Target, LigA from Nocardioidaceae: MTWQGFESITSKSERVPLKGSEYLVPKVFGCRLYDFDDGAPEVEILWSVVDGVPLCREVRVTAVDTDHEIKRSGVAGVGLDDLLDKTMKALVWNADARRIDDPQGRDFPDGSSQRSAIRAAHQARASRKVKITDELLREVAEIYRANVEHEPTQAVADHFDKAHRTAALYIKRAREAGYLGAALKGKAGEQ

Starting binder, a 63-residue minibinder: MPLIIEEDDIIIIRQRKYKDTVHFTIRASKGEVTFIVDRKDLSGDEPIELEKDGIKLYAYLIE

Predicted structure:
Amino acid sequence: MTWQGFESITSKSERVPLKGSEYLVPKVFGCRLYDFDDGAPEVEILWSVVDGVPLCREVRVTAVDTDHEIKRSGVAGVGLDDLLDKTMKALVWNADARRIDDPQGRDFPDGSSQRSAIRAAHQARASRKVKITDELLREVAEIYRANVEHEPTQAVADHFDKAHRTAALYIKRAREAGYLGAALKGKAGEQ
Amino acid sequence: MPLIIEEDDIIIIRQRKYKDTVHFTIRASKGEVTFIVDRKDLSGDEPIELEKDGIKLYAYLIE
């Protein structure tokens, strides 16, 4: 899937610190991809920076004509991390980002600055994700055991305020890590 | 129409690929400017600096 048109979209009004970097970036920015060679839908993405972290706020997928159907694979194929990289590259190179010690933008960025800003954005996003740690998995096992006689998966889901499917993943990981015994449906004990 | 960038403007920077050229357009609420660049002069790693009507653009090929 190859596109012929790319737009970066920024607001001039407010720049905020990008966490873990020396840069001020636009608080709201986005991109649009259009004119795909195979007639794939146009894609528009909006990010906002919250506490120094770029968060995806909107994904818009628009069919290019009345005969084109937007299919699940076309939506699933939208590479949000890749498009964030491309958009951040455009912001840095076109002086939309500013250094904290040069907020007026008198120094234009170079390739090192671009890579640094992109790296910082990825690190900021990664630090917000809930990591499945040994401590998390031990807690999962504890909750599971305490509720083994009655809906232990739902008890895990309720404790962490997560979907049932996410809790099931945590339980699977806890077994793989050895904190929970072999799968016995709701029965007391572990191996 | 000369490009005038105001406080609080929305800035759109477009790159449109054609067979042998890439068109870069900077658009604001008032005006726009377009640079037409041979594709052979662009890379994805290092920008080239373009200037027209007092407006600078660091142009590179996004792929």
């Amino acid at each position: 899937m190859t596109w012929q048109g790319f737009e970066s979209i920024t607001s001039k009004s407010e720049r905020v610190p990008l966490k873990g970097s020396e840069y001020l970036v636009p608080k709201v920015f986005g991109c649009r991809l259009y004119d795909f060679d195979d007639g794939a839908p146009e894609v528009e993405i909006l990010w906002s920076v919250v506490d120094g972290v770029p968060l995806c706020r909107e994904v818009r997928v628009t069919a290019v004509d009345t005969d084109h159907e937007i299919k699940r694979s076309g939506v699933a194929g939208v590479g949000l991390d890749d498009l964030l990289d491309k958009t951040m590259k455009a912001l840095v190179w076109n002086a939309d980002a500013r250094r904290i010690d040069d907020p007026q933008g008198r120094d234009f960025p170079d390739g090192s600055s671009q890579r640094s800003a992109i790296r910082a954005a990825h690190q900021a996003r990664a630090s917000r994700k809930v990591k499945i740690t040994d401590e998390l998995l031990r807690e999962v096992a504890e909750i599971y055991r305490a509720n083994v006689e009655h809906e232990p998966t739902q008890a895990v889901a309720d404790h962490f305020d997560k979907a049932h499917r996410t809790a099931a993943l945590y339980i699977k990981r806890a077994r793989e890590a050895g904190y929970l015994g072999a799968a016995l449906k709701g029965k007391a004990g572990e191996q | 129409m000369p490009l005038i960038i105001e406080e609080d403007d929305i800035i759109i920077i477009r790159q449109r690929k054609y067979k042998d050229t890439v068109h870069f357009t900077i658009r604001a609420s008032k005006g726009e400017v377009t640079f037409i660049v041979d594709r052979k002069d662009l890379s994805g790693d290092e920008p080239i600096e373009l200037e027209k009507d007092g407006i600078k653009l660091y142009a590179y090929l996004i792929e």

The site combines a target strand, roughly Gln4 to Ser11, with a helical patch around Lys86 to Asn94. The binder's first strand pairs with the target strand, and its C-terminal end lies against the patch. Nothing here is measured; structures and binding outcomes alike are computational predictions. Each step modifies the template, the best design so far, and changed residues are always the binder's.

## Step 1: Positions 1 and 14

We begin with Met1Gln and Arg14Asn. Met1 has no stable contact; Arg14 salt-bridges target Glu7 and hydrogen-bonds target Tyr34, but sits near target Arg32. Set against the template, predicted binding is superior, and both changes are kept. Asn14 hydrogen-bonds the same partners, while binder Arg27 takes over the salt bridge. Relief of charge repulsion plausibly helps.

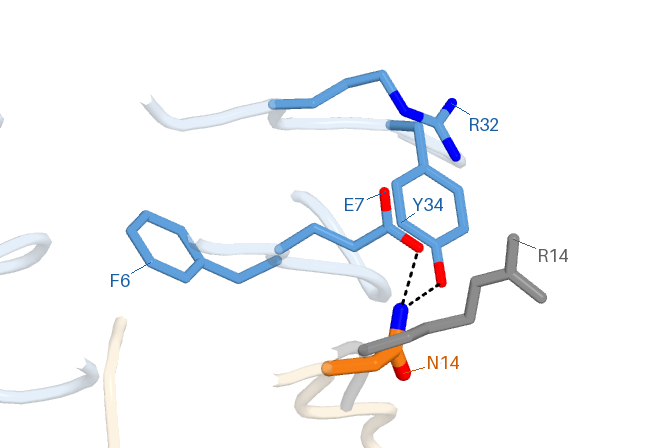
Arg14Asn near target Glu7, Arg32 and Tyr34, with the old side chain gray, the new orange and target residues blue. Each close-up shows one of several predicted models, with close polar atoms joined by dashes; the discussion ignores those that don't recur across predictions.

## Step 2: Positions 12 and 56

Ile12Val shortens a side chain resting on target Glu7 and Ile9, and Lys56Glu reverses a charge with no lasting partner. The computed verdict is neutral, so the template stays. Val12 keeps the packing, suggesting that a smaller branched hydrophobe suffices; Glu56 only grazes the target.

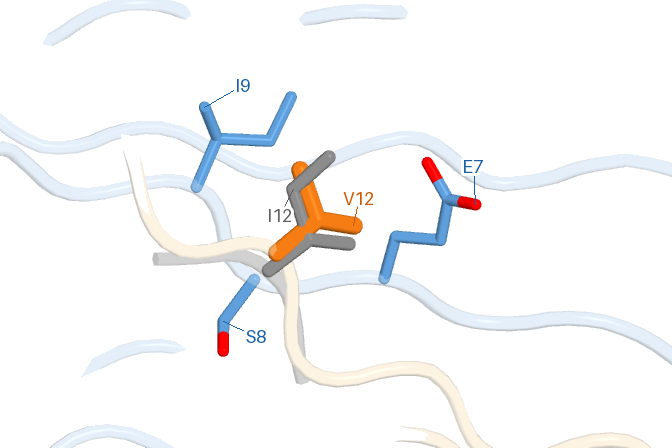
Ile12Val beside target Glu7, Ser8 and Ile9.

## Step 3: Positions 7, 38 and 60

Glu7Asp and Asp38Pro change residues without stable contacts, while Tyr60Asn removes a ring lying against target Lys89. This variant is predicted to bind more readily and becomes the template. The binder shifts, Asp7 hydrogen-bonds target Ser11 and Ser13, and Asn60 hydrogen-bonds target Gln114; Pro38 stays clear. Short polar side chains seem to suit these spots, though the credit cannot be divided.

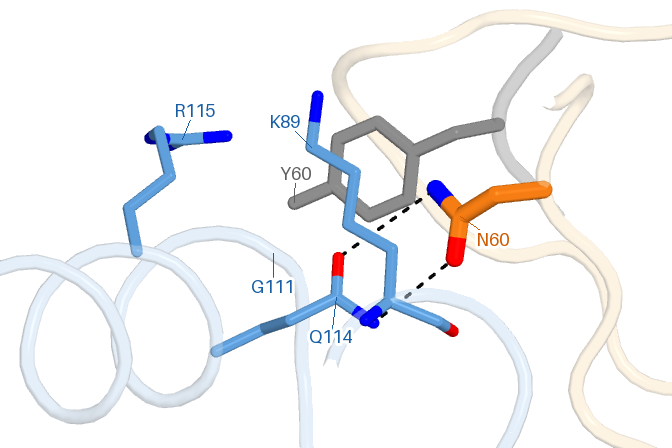
Tyr60Asn near target Lys89 and Gln114.

## Step 4: Positions 7 and 13

Asp7Asn neutralizes the partner of those serines. Ile13Tyr enlarges a residue that pairs with target Ser8 and packs against target Leu91 and Asn94. Modelled binding is inferior to the template's. Asn7 loses its contacts, perhaps because an amide accepts hydrogen bonds less well than a carboxylate, and Tyr13 keeps the pairing but leaves Leu91.

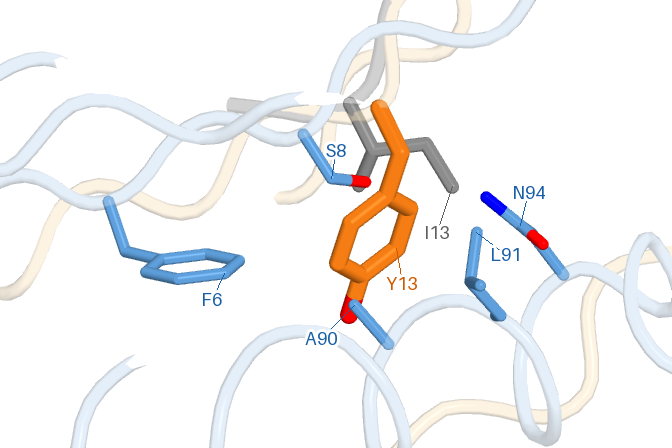
Ile13Tyr among target Ser8, Leu91 and Asn94.

## Step 5: Positions 44 and 63

Next come Gly44Gln and Glu63Val. Gly44's backbone hydrogen-bonds target Lys89, and Glu63 brushes target Trp3 and Lys86. The prediction is neutral, and neither is kept. Gln44 retains its bond and Val63 bonds to Lys86, both through the backbone, so these side chains probably matter little.

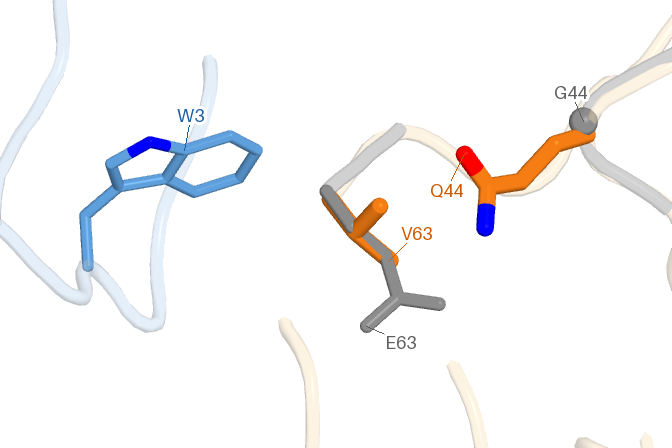
Glu63Val and Gly44Gln, with target Trp3.

## Step 6: Positions 7 and 58

Asp7Phe replaces the carboxylate at the target serines, and Tyr58Phe removes the hydroxyl from a residue that packs on and backbone-bonds to target Asn94. The variant is expected to bind less readily. Phe7 lies against target Ser11, Val28 and Leu46; Phe58 leaves Asn94 for target Trp93, Phe108 and Pro109. The new packing apparently cannot repay the lost hydrogen bonds.

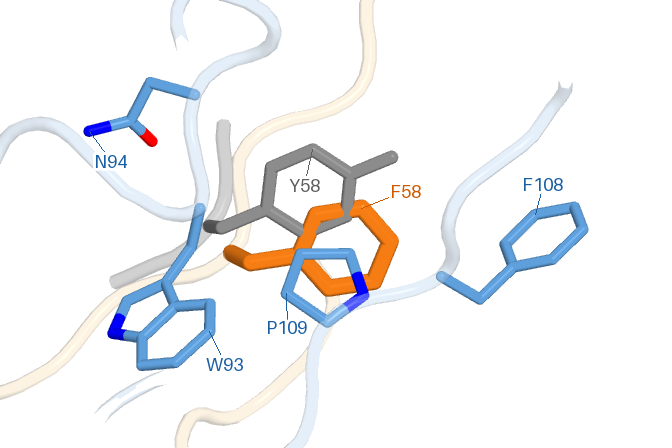
Tyr58Phe near target Trp93, Asn94, Phe108 and Pro109.

## Step 7: Positions 15 and 58

Gln15Asn shortens a residue whose backbone pairs with target Phe6, and Tyr58Asn removes the ring at target Asn94. Against the template, predicted binding is weaker. Both backbone bonds survive, and Asn58 reaches target Phe108 and Pro109. Like Phe58, it stops packing on Asn94, which may contribute.

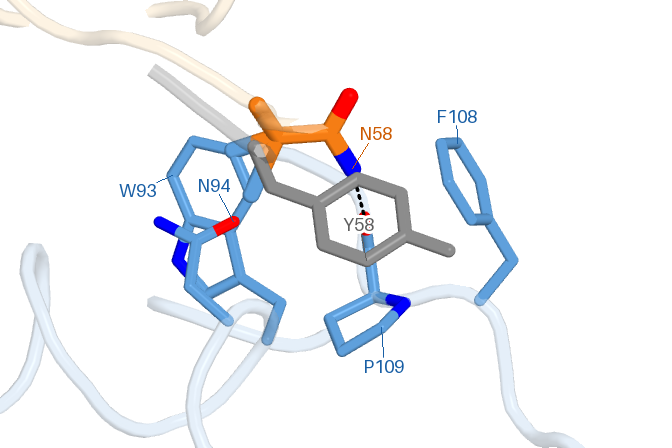
Tyr58Asn near target Asn94, Phe108 and Pro109.

## Step 8: Positions 15, 16 and 46

Here we have Gln15Trp, Arg16Tyr and Glu46Trp. Gln15 pairs with target Phe6, Arg16 salt-bridges target Asp35, and Glu46 bonds to target Gly111 and salt-bridges target Arg115. The computed verdict is strongly unfavorable. No reliable complex emerges, so we can only suspect that so much aromatic bulk fits these polar positions badly.

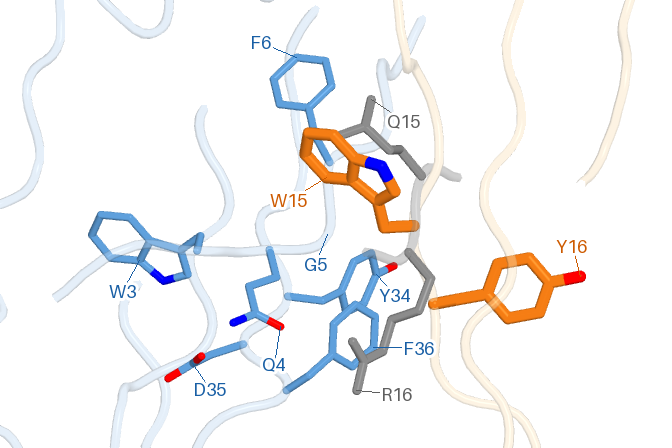
Arg16Tyr and Gln15Trp near target Phe6, Tyr34 and Asp35.

## Step 9: Positions 16 and 46

Arg16Gln and Glu46Asn neutralize the binder's partners for target Asp35 and Arg115. This variant is predicted to bind about as readily as the template, which stays. Gln16 hydrogen-bonds target Gln4, Tyr34 and Asp35, and Asn46 keeps the bond to target Gly111. Hydrogen bonds can apparently stand in for these salt bridges.

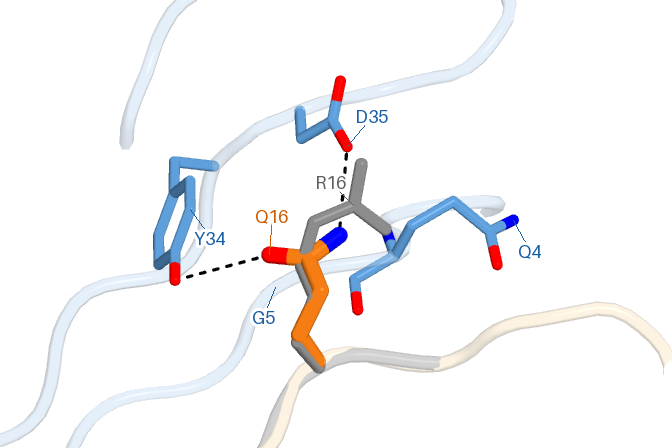
Arg16Gln among target Gln4, Tyr34 and Asp35.

## Step 10: Positions 10 and 17

Ile10Glu puts a charge where the binder touches target Ile9, and Lys17Pro changes a residue that packs on and hydrogen-bonds target Trp3 and Gln4. Modelled binding falls below the template's. Glu10 still meets Ile9, but Pro17 loses its bonds and the binder shifts. Proline has no backbone NH, so the strand pairing probably frays.

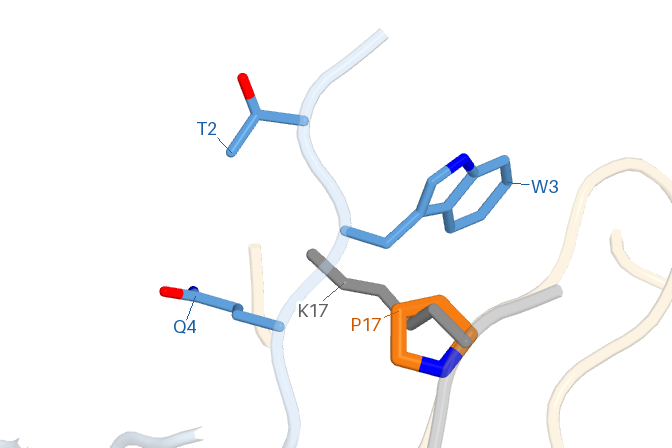
Lys17Pro beside target Trp3 and Gln4.

## Step 11: Positions 2 and 57

Pro2His and Leu57Thr change peripheral residues: Pro2 grazes target Glu44 and Arg60, and Leu57 grazes target Asn94. The prediction is strongly unfavorable. His2 packs on Glu44 and Thr57 hydrogen-bonds Asn94's backbone, while binder Ile5 and Asp7 lose some packing. The contacts hardly explain so large a drop.

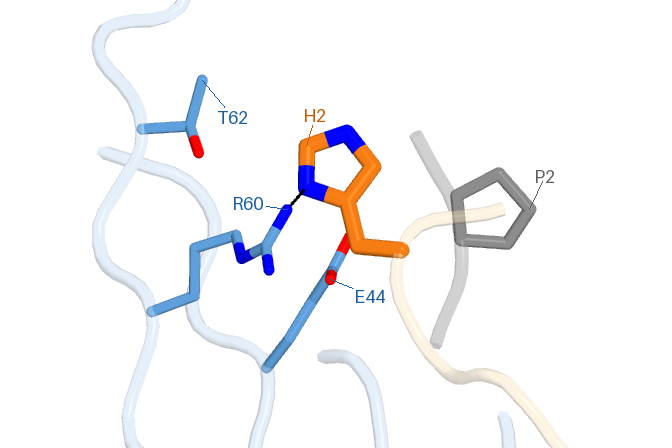
Pro2His near target Glu44 and Arg60.

## Step 12: Positions 11 and 15

Ile11Val trims a residue that pairs with target Thr10 and packs on it and target Lys12; Gln15Asn returns opposite target Phe6. The variant is expected to bind less well. Pairing holds, but Val11 loses the packing. Asn15 is also suspect, since asparagine is a poorer strand former than glutamine.

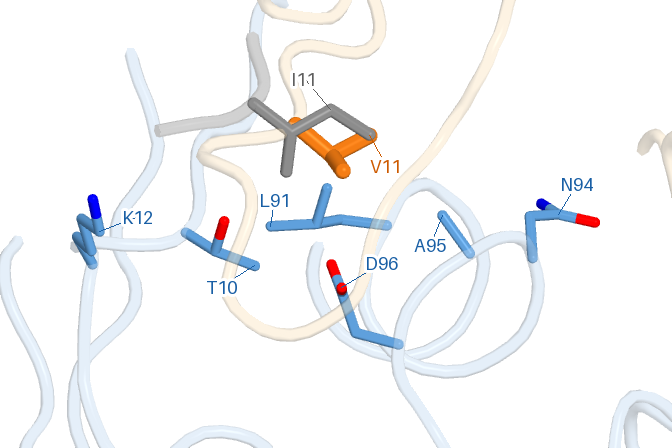
Ile11Val near target Thr10 and Lys12.

## Step 13: Positions 2 and 62

Pro2Arg adds charge at the contact with target Glu44 and Arg60. Ile62Ala truncates a side chain nestled among target Trp3, Phe6, Lys86, Lys89 and Ala90. Predicted binding is far inferior, with no trustworthy placement of the binder. Emptying that largely hydrophobic pocket is the likelier cause, though Arg2 may share the blame.

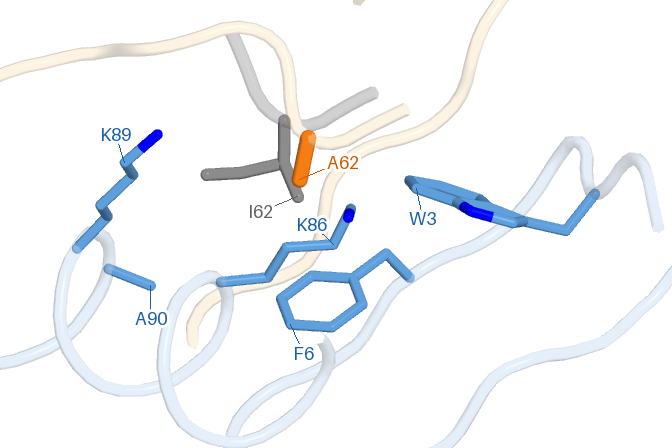
Ile62Ala among target Trp3, Phe6, Lys86, Lys89 and Ala90.

## Step 14: Positions 17, 46 and 57

Lys17Arg, Glu46Lys and Leu57Ile come together. Lys17 engages target Trp3 and Gln4, Glu46 engages target Gly111 and Arg115, and Leu57 skims target Asn94. The computed verdict is strongly unfavorable. Arg17 and Ile57 keep most of the old contacts, but Lys46 has none. Since a neutral amide is tolerated there, repulsion from Arg115 is a reasonable inference.

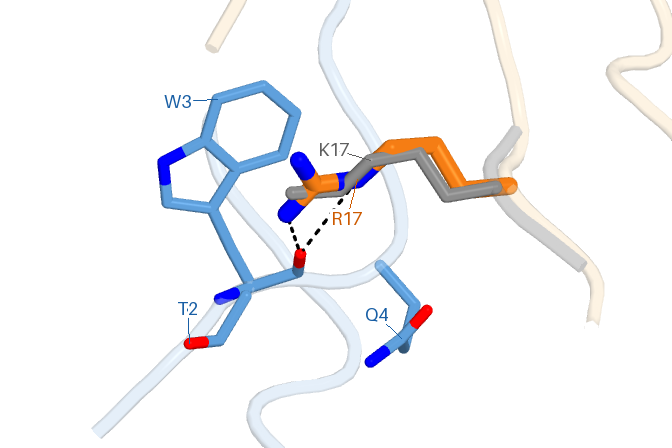
Lys17Arg beside target Trp3 and Gln4.

## Step 15: Positions 2 and 49

Pro2Trp enlarges the residue near target Glu44 and Arg60, and Glu49Lys reverses a charge that has no stable partner. The variant is predicted to bind about as readily, and is not kept. Trp2 packs on Glu44 and Lys49 stays free, suggesting that proline itself is not essential at position 2.

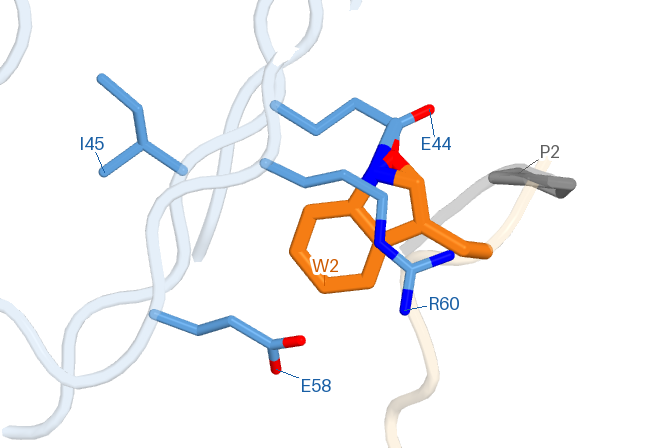
Pro2Trp near target Glu44 and Arg60.

## Step 16: Positions 57 and 63

Leu57Arg and Glu63Gln change light contacts, the former with target Asn94, the latter with target Trp3 and Lys86. Against the template, modelled binding is inferior. Gln63 remains marginal; Arg57 hydrogen-bonds the backbone of target Asn94 and Ala95 but approaches target Arg106. Repulsion may contribute, although the uncharged replacements of Leu57 also accompany losses.

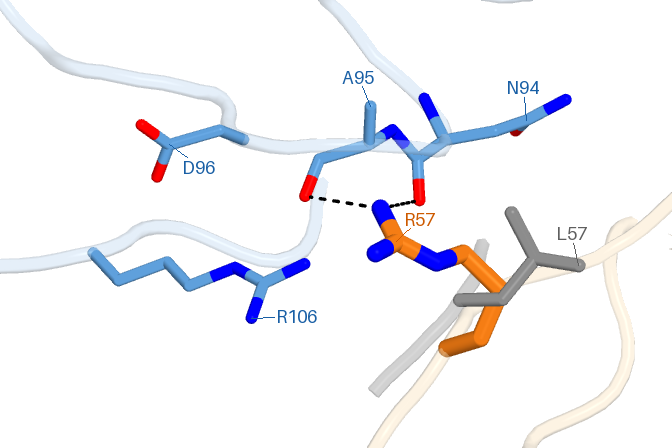
Leu57Arg near target Asn94, Ala95 and Arg106.

## Step 17: Positions 30 and 49

Lys30Gly and Glu49Val remove charges that make no steady contact with the target. The predicted verdict is favorable, and both are kept. Neither new residue engages the target, so the contacts do not explain the gain. An effect on the binder's fold is possible, as glycine suits turns and valine suits strands.

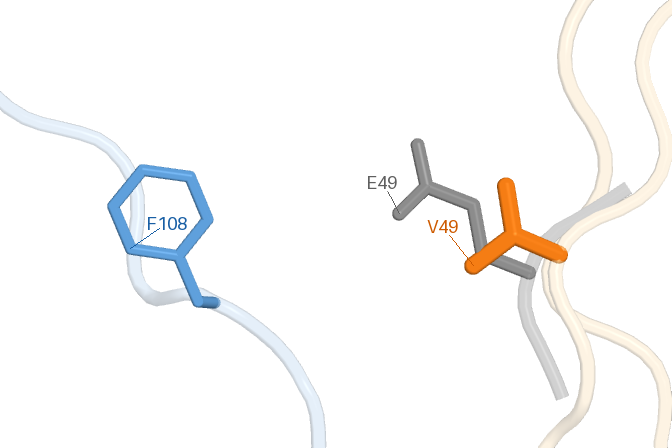
Glu49Val with target Phe108.

## What the target asks of a binder

The best design carries Met1Gln, Glu7Asp, Arg14Asn, Lys30Gly, Asp38Pro, Glu49Val and Tyr60Asn. Its interface is modelled confidently, and it is predicted to bind far better than the start.

Final binder: QPLIIEDDDIIIINQRKYKDTVHFTIRASGGEVTFIVPRKDLSGDEPIVLEKDGIKLYANLIE

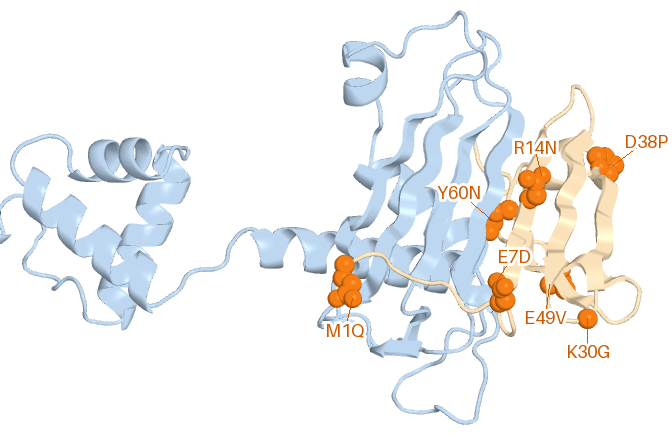
The final complex, with the target pale blue, the binder pale orange and side chains that differ from the start as orange spheres.

Because changes come in groups, preferences at single positions are inferences. The predictions favor an unbroken binder strand, residues 9 to 17, paired with the target strand. They favor isoleucine at binder positions 11 and 13, a branched hydrophobe at 12, Gln15 and Lys17. At the helical patch they favor binder Ile62 in the pocket by target Trp3 and Phe6, with binder Tyr58 on target Asn94 and Leu57 beside it.

The binder's polar positions do best with asparagine at 14 and 60, arginine or glutamine at 16, and glutamate or asparagine at 46. Aspartate is favored at 7, although its serine contacts are not evident in the final model. The predictions argue against proline in the pairing strand, a small residue at 62, aromatic bulk at 13, 15, 16 and 46, and positive charge facing target Arg32, Arg106 or Arg115.